# A minibinder against the strand edge of a TrmE N-terminal domain

A phenylalanine on an exposed strand marks this site on the GTP-binding protein TrmE N-terminal domain-containing protein from Bacteroidota. Beside it lie a serine-bearing loop and a sheet face that mixes hydrophobic and charged side chains. All structures and outcomes here are computed, and no affinity has been measured.

Target sequence: MDRSTIAAVSTPPGVGALAVLRLSGDDAFAIADKIFKSPSHKKLSLQKPNTLHFGTINDGEKIIDEVIVSLFKAPHSYTGENSIEISCHGSVYIQQKILELLITSGARLAKTGRVYAKGRS

Starting binder: RRKKELLREELDELFEEFSEEYGLSYVFDDDDDDDLDVAVEFDEDDGDNYERIYRELAAEARDIWRAVRAQ

Structure prediction before any mutation:
């Protein structure tokens, strides 16, 4: 199904210094491109797999957090699909806002609690 | 002024440490833009170890990025 790009928080719920959100599916790179901004204004969908990219997650012109985005491209991803991990500040507000932006940009919230994450966190 | 050069130096130290510890290789993507990124390759494609190492590396890289930007 071409509508199977799903998003979820990939780290355990609760207080932590770091949170990771994962986006997995055919449109993962395009969805991330809508909210990620880098100093060079690059598009993640044009970047090579297995790369780390520095920038911000944005709600329009408002910066939500400074993040690192990790890109994994099928079939050489952990899940075998296009996959993106967004490493952000571990506050509940930040995690919820980024997740909301991903969903608004075309992702679906994972129904049963995980986006192809390995292990139970 | 020289924030990109400082960032490159700090990240190079971090990535060299991870390279020796985990057997990864890395190349900075410093093409014709003002951006600095890094491509990372591992010697083996072990999903569990791969994901954890990337998360650790990303967390430390983000802290460096934030510290350099605050200067």
């Amino acid at each position: 199904m071409d509508r199977s790009t799903i998003a979820a928080v990939s780290t355990p719920p609760g207080v932590g210094a770091l949170a990771v959100l994962r986006l997995s599916g055919d449109d993962a790179f395009a969805i991330a491109d809508k909210i990620f901004k880098s100093p060079s204004h690059k598009k993640l969908s044009l970047q090579k797999p297995n790369t780390l990219h520095f920038g911000t997650i944005n709600d329009g012109e408002k910066i939500i957090d400074e993040v690192i985005v990790s890109l994994f491209k099928a079939p050489h991803s952990y899940t075998g699909e296009n996959s993106i991990e967004i490493s952000c500040h571990g506050s509940v507000y930040i995690q919820q806002k980024i997740l909301e932006l991903l969903i608004t940009s075309g992702a679906r919230l994972a129904k049963t609690g995980r986006v192809y994450a390995k292990g139970r966190s | 002024r020289r924030k990109k050069e400082l960032l490159r130096e700090e990240l190079d130290e971090l990535f060299e440490e991870f390279s020796e510890e985990y057997g990864l290789s890395y190349v900075f993507d410093d093409d014709d833009d003002d951006d600095l990124d890094v491509a990372v390759e591992f010697d083996e494609d072990d999903g569990d170890n791969y994901e954890r190492i990337y998360r650790e590396l990303a967390a430390e890289a983000r802290d460096i990025w934030r510290a350099v930007r605050a200067q």

The 71-residue binder pairs its second strand with the target's Asn50 and Leu52, lays its second helix across the sheet, and reaches target Phe54 with its first helix. Each round applies replacements to the baseline, the best binder so far.

## The strand and its neighbouring helix

Round 1. If p.Asp35Pro + p.Leu36Arg + p.Asp48Phe were made, predicted binding would be severely compromised. The model cannot place the variant reliably. Proline removes the loop carboxylate that bonds to target Ser38, Ser40 and Lys42, a plausible cause, though the other replacements may contribute.

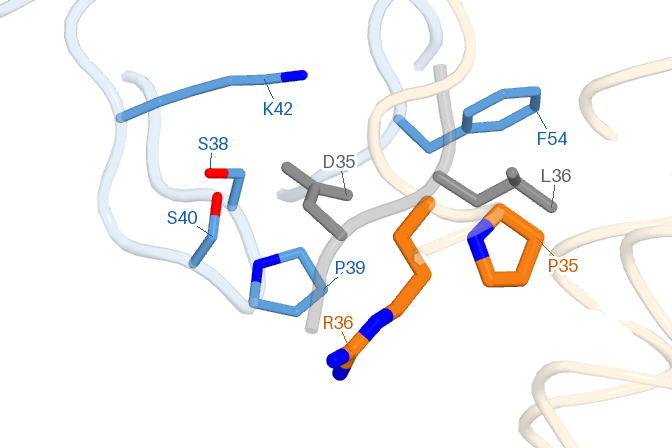
p.Asp35Pro + p.Leu36Arg overlaid on the earlier pose near target Ser40, Lys42 and Phe54, with old side chains gray, new ones orange and target residues blue. In every panel, a dashed line is a polar contact in that particular model; the discussion ignores those that don't recur across predictions.

Round 2. For p.Leu36Ile, the computed result is parity with the baseline. Either side chain only grazes target Phe54, so branching seems to matter little at this strand position.

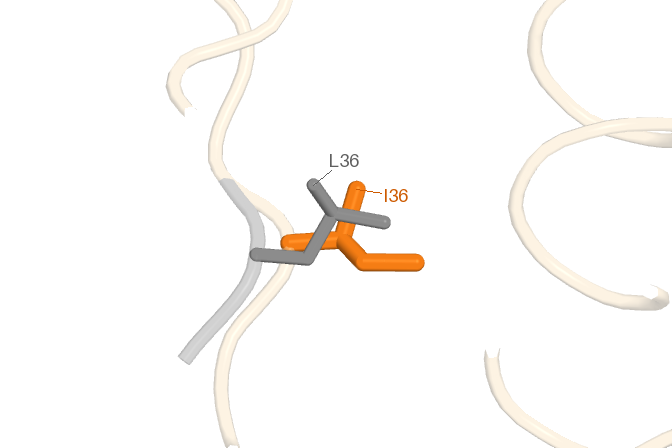
p.Leu36Ile, with no target residue close enough to draw.

Round 3. My expectation is that p.Val40Leu + p.Ala58Asp + p.Ala61Gly greatly weakens binding. No dependable complex emerges. Binder Val40 pairs with target Asn50, while the helical alanines face target Ile68 and Phe54. Aspartate could bury a charge and glycine could loosen the helix, but their effects are not separated.

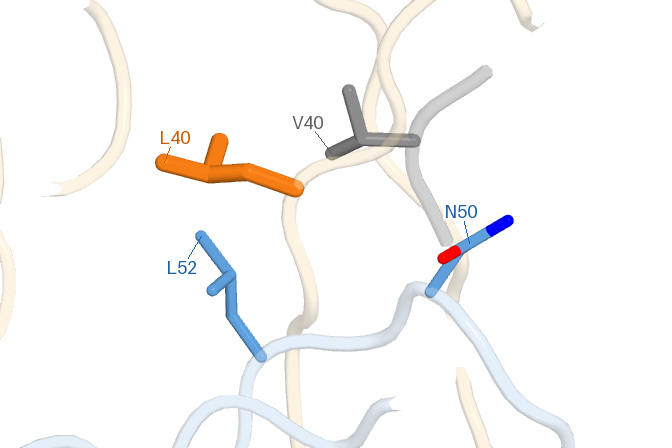
p.Val40Leu overlaid on the earlier pose beside target Asn50 and Leu52.

Round 4. With p.Tyr54His, predicted binding would be essentially untouched. The helical tyrosine's hydrogen bond to the target Asn50 backbone gives way to histidine bonds with target Ser70 and Glu85. Both rings rest on target Leu52 and Phe72, suggesting an even trade.

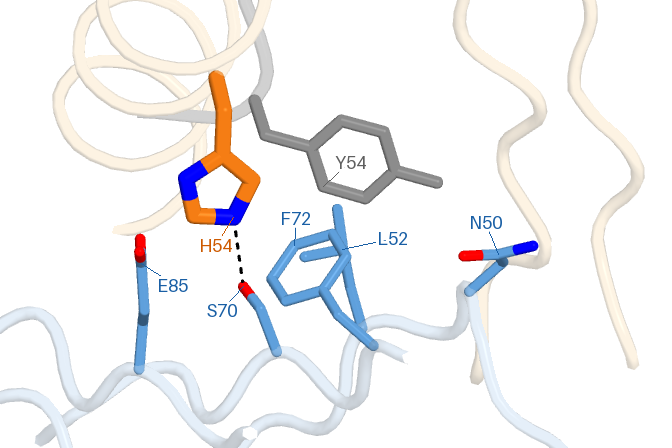
p.Tyr54His among target Asn50, Leu52, Ser70, Phe72 and Glu85.

Round 5. For p.Leu36Ile + p.Val38Ile + p.Gly47Leu + p.Asp48Gly, the modelled result is a loss against the baseline. Binder Ile38 keeps the backbone pairing with target Leu52 and gains contact with target Phe54, while positions 47 and 48 make no lasting contact. The interface does not explain the loss; a disturbed start to the helix might.

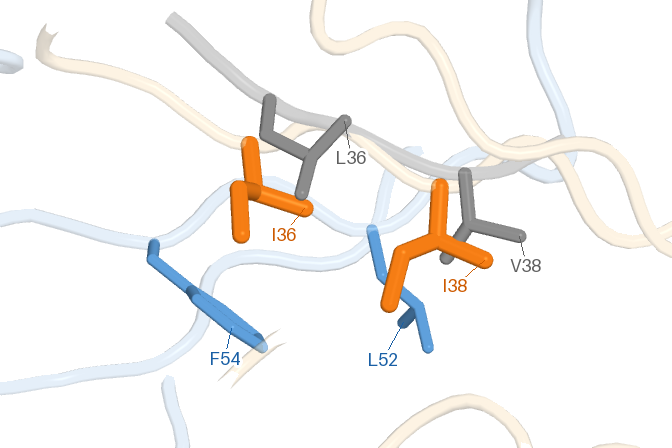
p.Val38Ile + p.Leu36Ile beside target Leu52 and Phe54.

## The helix over the sheet face, and its supports

Round 6. I expect that p.Asp29Glu + p.Arg62Asn + p.Arg69Phe weakens binding. Binder Asn62 gives up arginine's packing against target Val67 and Cys88, although it reaches target Leu18 and the Ser87 backbone. Binder Phe69 touches target Glu66 without the former salt bridge, and loop residue Glu29 scarcely engages. Either helix change could be costly.

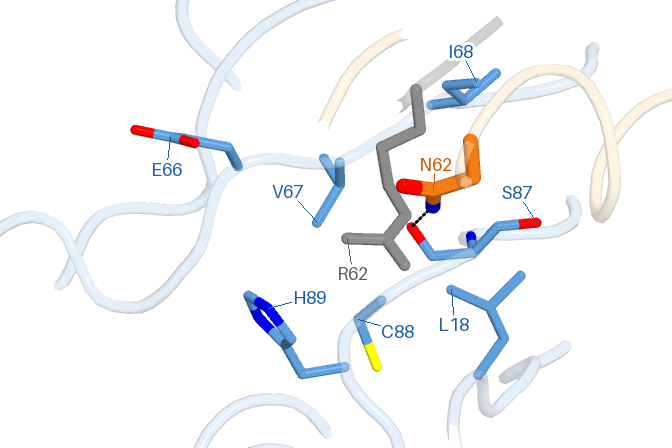
p.Arg62Asn near target Leu18, Val67, Ile68, Ser87 and Cys88.

Round 7. If p.Leu11Asn + p.Asp37Gly + p.Tyr50His + p.Glu51Asp were made, predicted binding would fall sharply. The binder's placement becomes uncertain. The original residues respectively contact target Phe54, His53, Phe72 and Arg22, so several supports change together. Glycine may also destabilize the pairing strand.

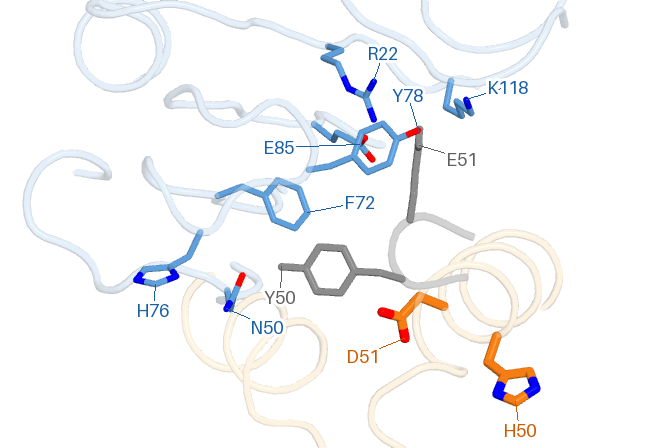
p.Glu51Asp + p.Tyr50His overlaid on the earlier pose near target Arg22, Asn50 and Phe72.

Round 8. For p.Phe15Trp + p.Asp33Val + p.Asp35Glu + p.Ala61Phe, the computed result is a large loss. No trustworthy arrangement is found. Larger rings may crowd target Leu52 and Phe54, where binder Phe15 and Ala61 sit, and glutamate may overshoot the target serines that aspartate reaches.

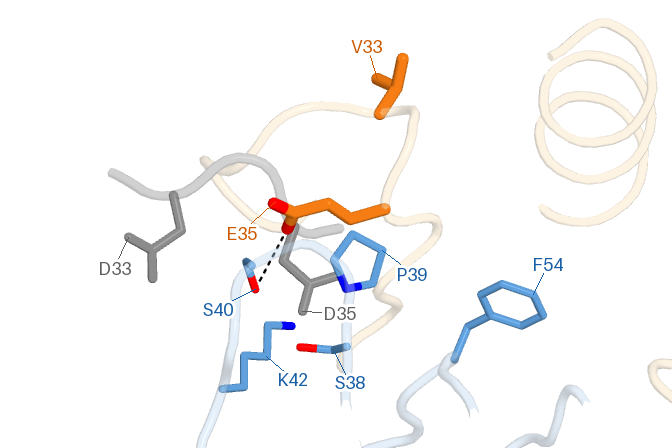
p.Asp35Glu + p.Asp33Val near target Ser38, Pro39, Ser40 and Lys42.

Round 9. The prediction is that p.Leu11Tyr + p.Asp35Glu + p.Val40Ala + p.Glu51Leu greatly weakens binding. Docking is again unresolved. Binder Leu51 cannot keep the salt bridge to target Arg22, and the contacts with the target's Phe54, serine loop and strand edge are all put at risk.

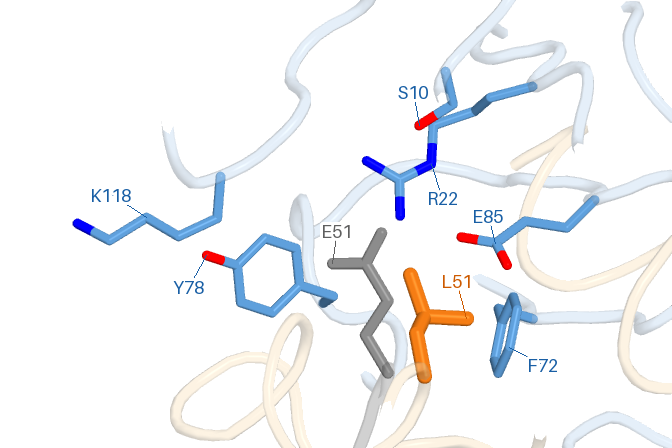
p.Glu51Leu overlaid on the earlier pose near target Arg22, Phe72 and Glu85.

Round 10. With p.Leu36Phe + p.Val38Met + p.Ala58Ile + p.Arg62Met, predicted binding would stay about level. Binder Phe36 settles against target Phe54, Met38 preserves strand pairing, and Ile58 meets target Leu52 and Ile68. Binder Met62 retains arginine's packing and adds target Leu18. Loss of the salt bridge from binder Arg66 to target Glu66 may offset these gains.

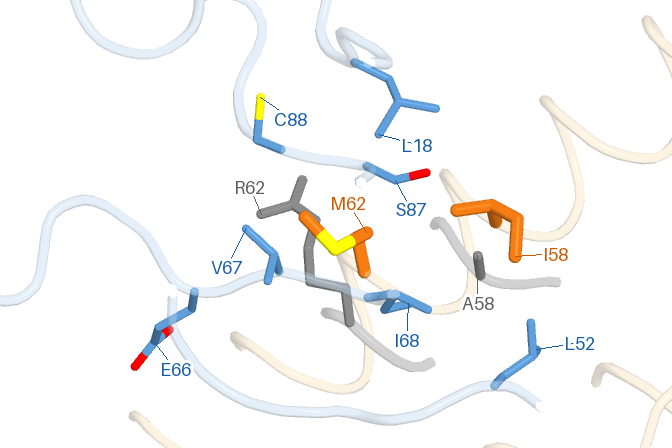
p.Arg62Met + p.Ala58Ile near target Leu18, Leu52, Ile68 and Cys88.

Round 11. For p.Asp37Glu + p.Arg62Tyr + p.Arg69Gln, the modelled result is parity. Binder Glu37 keeps the bridge to target Lys42 but drops the hydrogen bond to target His53. Binder Tyr62 spreads from target Leu18 to His89, adding hydrogen bonds, while binder positions 66 and 69 both lose their bridges to target Glu66. The changes may cancel.

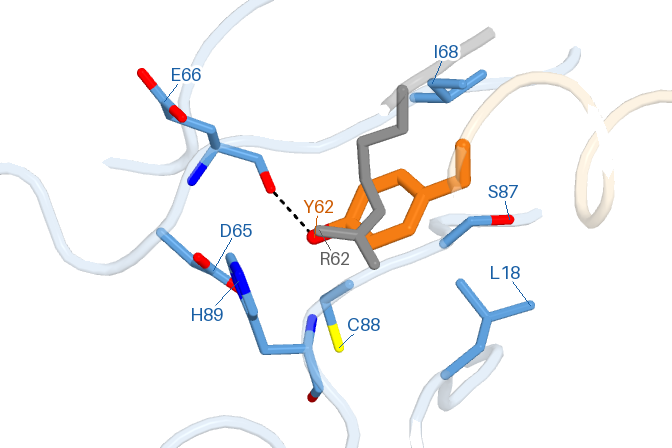
p.Arg62Tyr among target Leu18, Glu66, Ile68, Cys88 and His89.

Round 12. My expectation is that p.Arg55Leu leaves binding unchanged. Leucine keeps the helix's contact with target Val20 but loses the bonds to target Ser10 and Glu85. It also removes a positive charge near target Arg22, which may compensate.

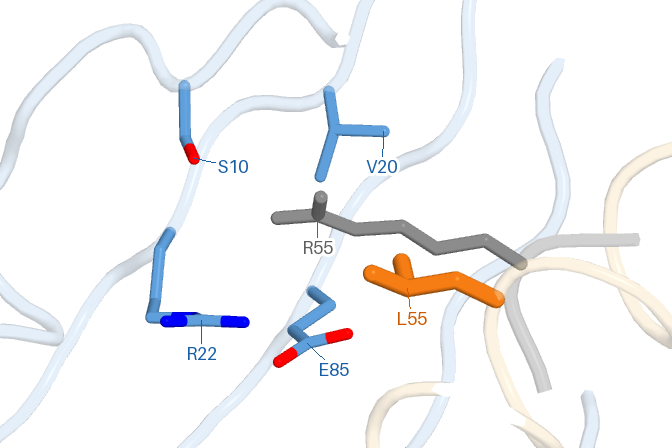
p.Arg55Leu near target Ser10, Val20, Arg22 and Glu85.

## The strand edge and the serine loop

Round 13. If p.Asp37Ile were made, predicted binding would be improved. Aspartate's salt bridge to target Lys42 and hydrogen bond to target His53 give way to packing on target Thr51 and His53. In the binder's loop, Asp33 takes over from Asp35 in bridging target Lys42, and Asp34 bonds to target Ser40. A β-branched hydrophobic residue probably suits the strand while the loop handles the charge. This becomes the baseline.

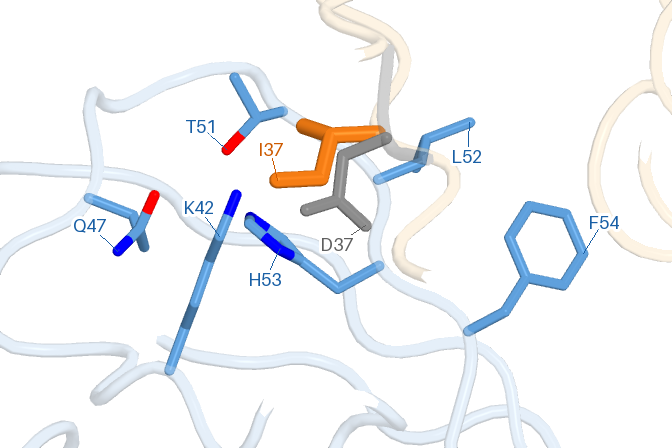
p.Asp37Ile near target Lys42, Thr51 and His53.

Round 14. For p.Asp35Lys + p.Leu36Tyr + p.Tyr50Trp + p.Arg66Trp, the computed result is a large loss. The new rings respectively meet target Phe54, Phe72 and His89. However, binder Lys35 abandons target Ser38 and Ser40, and binder Asp33 and Asp34 also release that loop. Repulsion from target Lys42 is a plausible contributor.

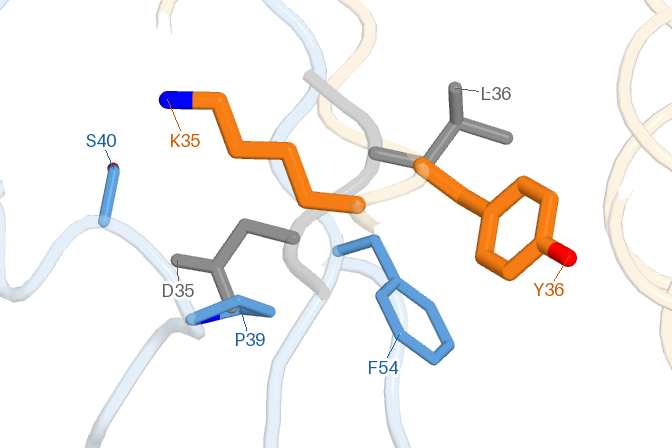
p.Asp35Lys + p.Leu36Tyr near target Pro39, Ser40 and Phe54, with the old binder overlaid on the new pose.

Round 15. I expect that p.Val38Ile + p.Asp63His + p.Arg69Lys strengthens binding. Binder Ile38 adds contact with target Phe54 while maintaining strand pairing, Lys69 keeps the bridge to target Glu66, and His63 stays clear of the target. The extra packing may help, but it also appears in round 5's predicted loss, so credit remains uncertain. All three replacements carry forward.

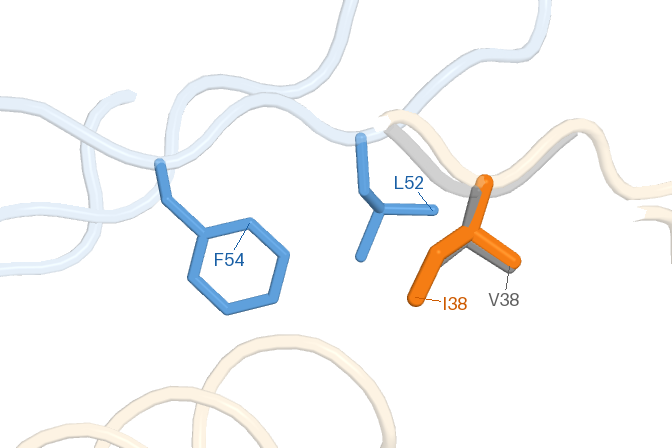
p.Val38Ile beside target Leu52 and Phe54.

## Along the second helix

Round 16. With p.Tyr54Gln, predicted binding would be about the same. Glutamine still lies against target Leu52 and Phe72, trading target Asn50 for Ser70. As with histidine, the position appears to tolerate a smaller polar residue.

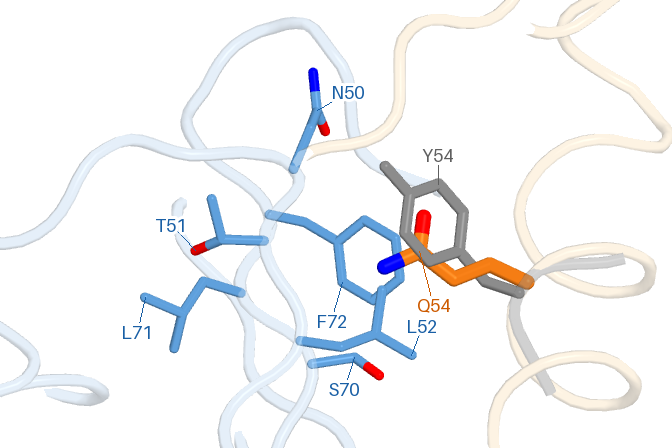
p.Tyr54Gln near target Asn50, Leu52, Ser70 and Phe72.

Round 17. For p.Glu51Leu + p.Arg55Ala + p.Arg62Gln + p.Arg66Tyr, the modelled result is a steep loss. The complex cannot be assigned a reliable geometry. These replacements respectively remove the charged partners of target Arg22, Glu85, Asp65 and Glu66, perhaps too many to surrender together.

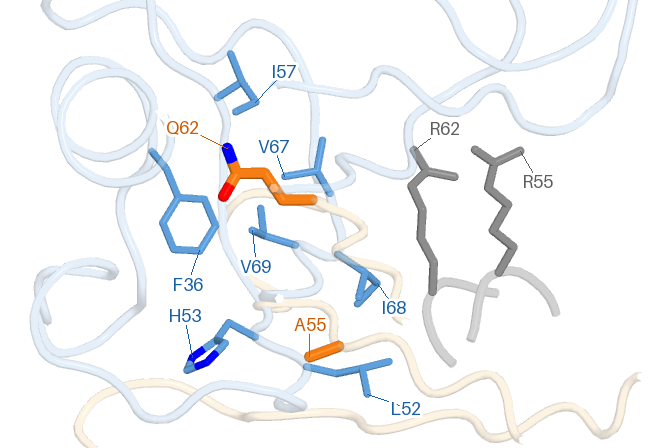
p.Arg62Gln + p.Arg55Ala overlaid on the earlier pose, with target Leu52, Val67 and Ile68 among the residues drawn.

Round 18. The prediction is that p.Tyr50Ala + p.Glu51Asp + p.Tyr54Gln + p.Arg62Trp strengthens binding. Binder Ala50 withdraws from target Asn50 and Phe72, Asp51 trades the bridge to target Arg22 for contact with Phe72, and Gln54 bonds to the target Leu71 backbone. Binder Trp62 gives up arginine's polar bonds and covers target Leu18, Ile68, Ser87, Cys88 and His89. Binder Leu36 also gains backbone pairing with target Phe54. The broad ring and longer pairing may explain the gain, though neither is isolated. All four replacements enter the baseline.

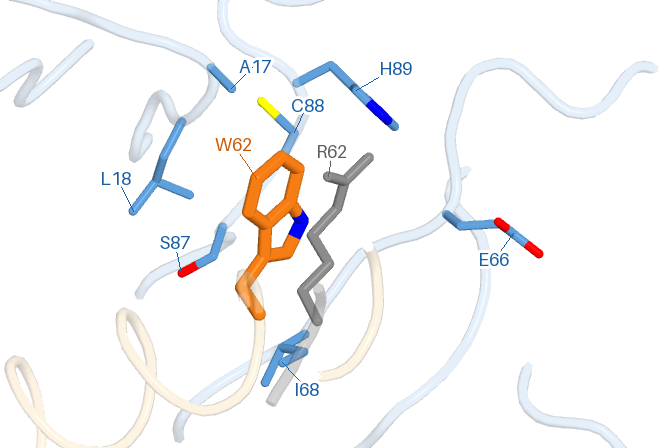
p.Arg62Trp among target Leu18, Ile68, Ser87, Cys88 and His89.

Round 19. If p.Asp35Val + p.Ala39Leu + p.Ala61Arg + p.Arg66Lys were made, predicted binding would be severely compromised. No convincing placement survives. Valine cannot reproduce aspartate's side-chain bonds to the target serines. The enlarged alanine positions may crowd target Thr51 and Phe54, while lysine at least retains the charge facing target Glu66.

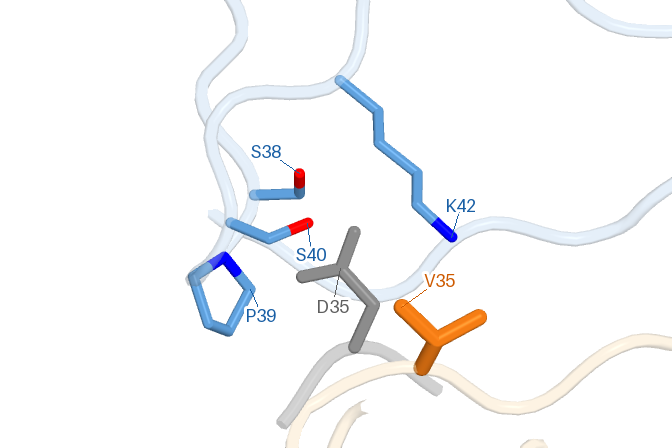
p.Asp35Val overlaid on the earlier pose near target Ser38, Ser40 and Lys42.

## The assembled interface

The best design comes from round 18 and retains the replacements of rounds 13 and 15. Its interface is modelled with confidence, and its predicted binding is far better than the starting binder's.

Final binder: RRKKELLREELDELFEEFSEEYGLSYVFDDDDDDDLIIAVEFDEDDGDNADRIQRELAAEAWHIWRAVKAQ

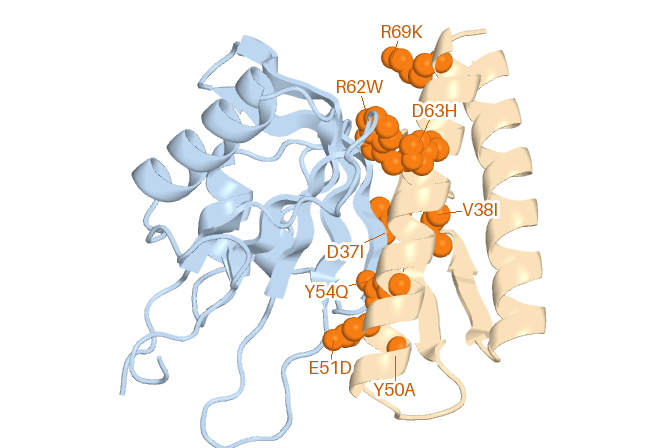
The final complex, with the target pale blue, the binder pale orange and side chains that differ from the start as orange spheres.

The predictions favor a binder strand whose positions 36, 38 and 40 pair with target Phe54, Leu52 and Asn50. Isoleucine at binder position 37, over target His53, is the only gain traced to a single replacement. Binder Leu11 and Trp65 cover target Phe54, and Asp35 holds the target's serine loop.

On the helix, they favor a large side chain at binder position 62 over target Leu18, Ile68 and Cys88. Tryptophan appears in the best design, methionine and tyrosine in level variants, and asparagine and glutamine in poorer ones. Positive residues at binder positions 66 and 69 complement target Glu66. Binder position 54 accepts tyrosine, histidine or glutamine, and the salt bridge from position 55 appears dispensable.

The predictions argue against stripping several helix charges at once, and against replacing binder Asp35, Leu11, Val40 or Ala61. Every variant altering one of those four fares far worse, although always alongside other replacements.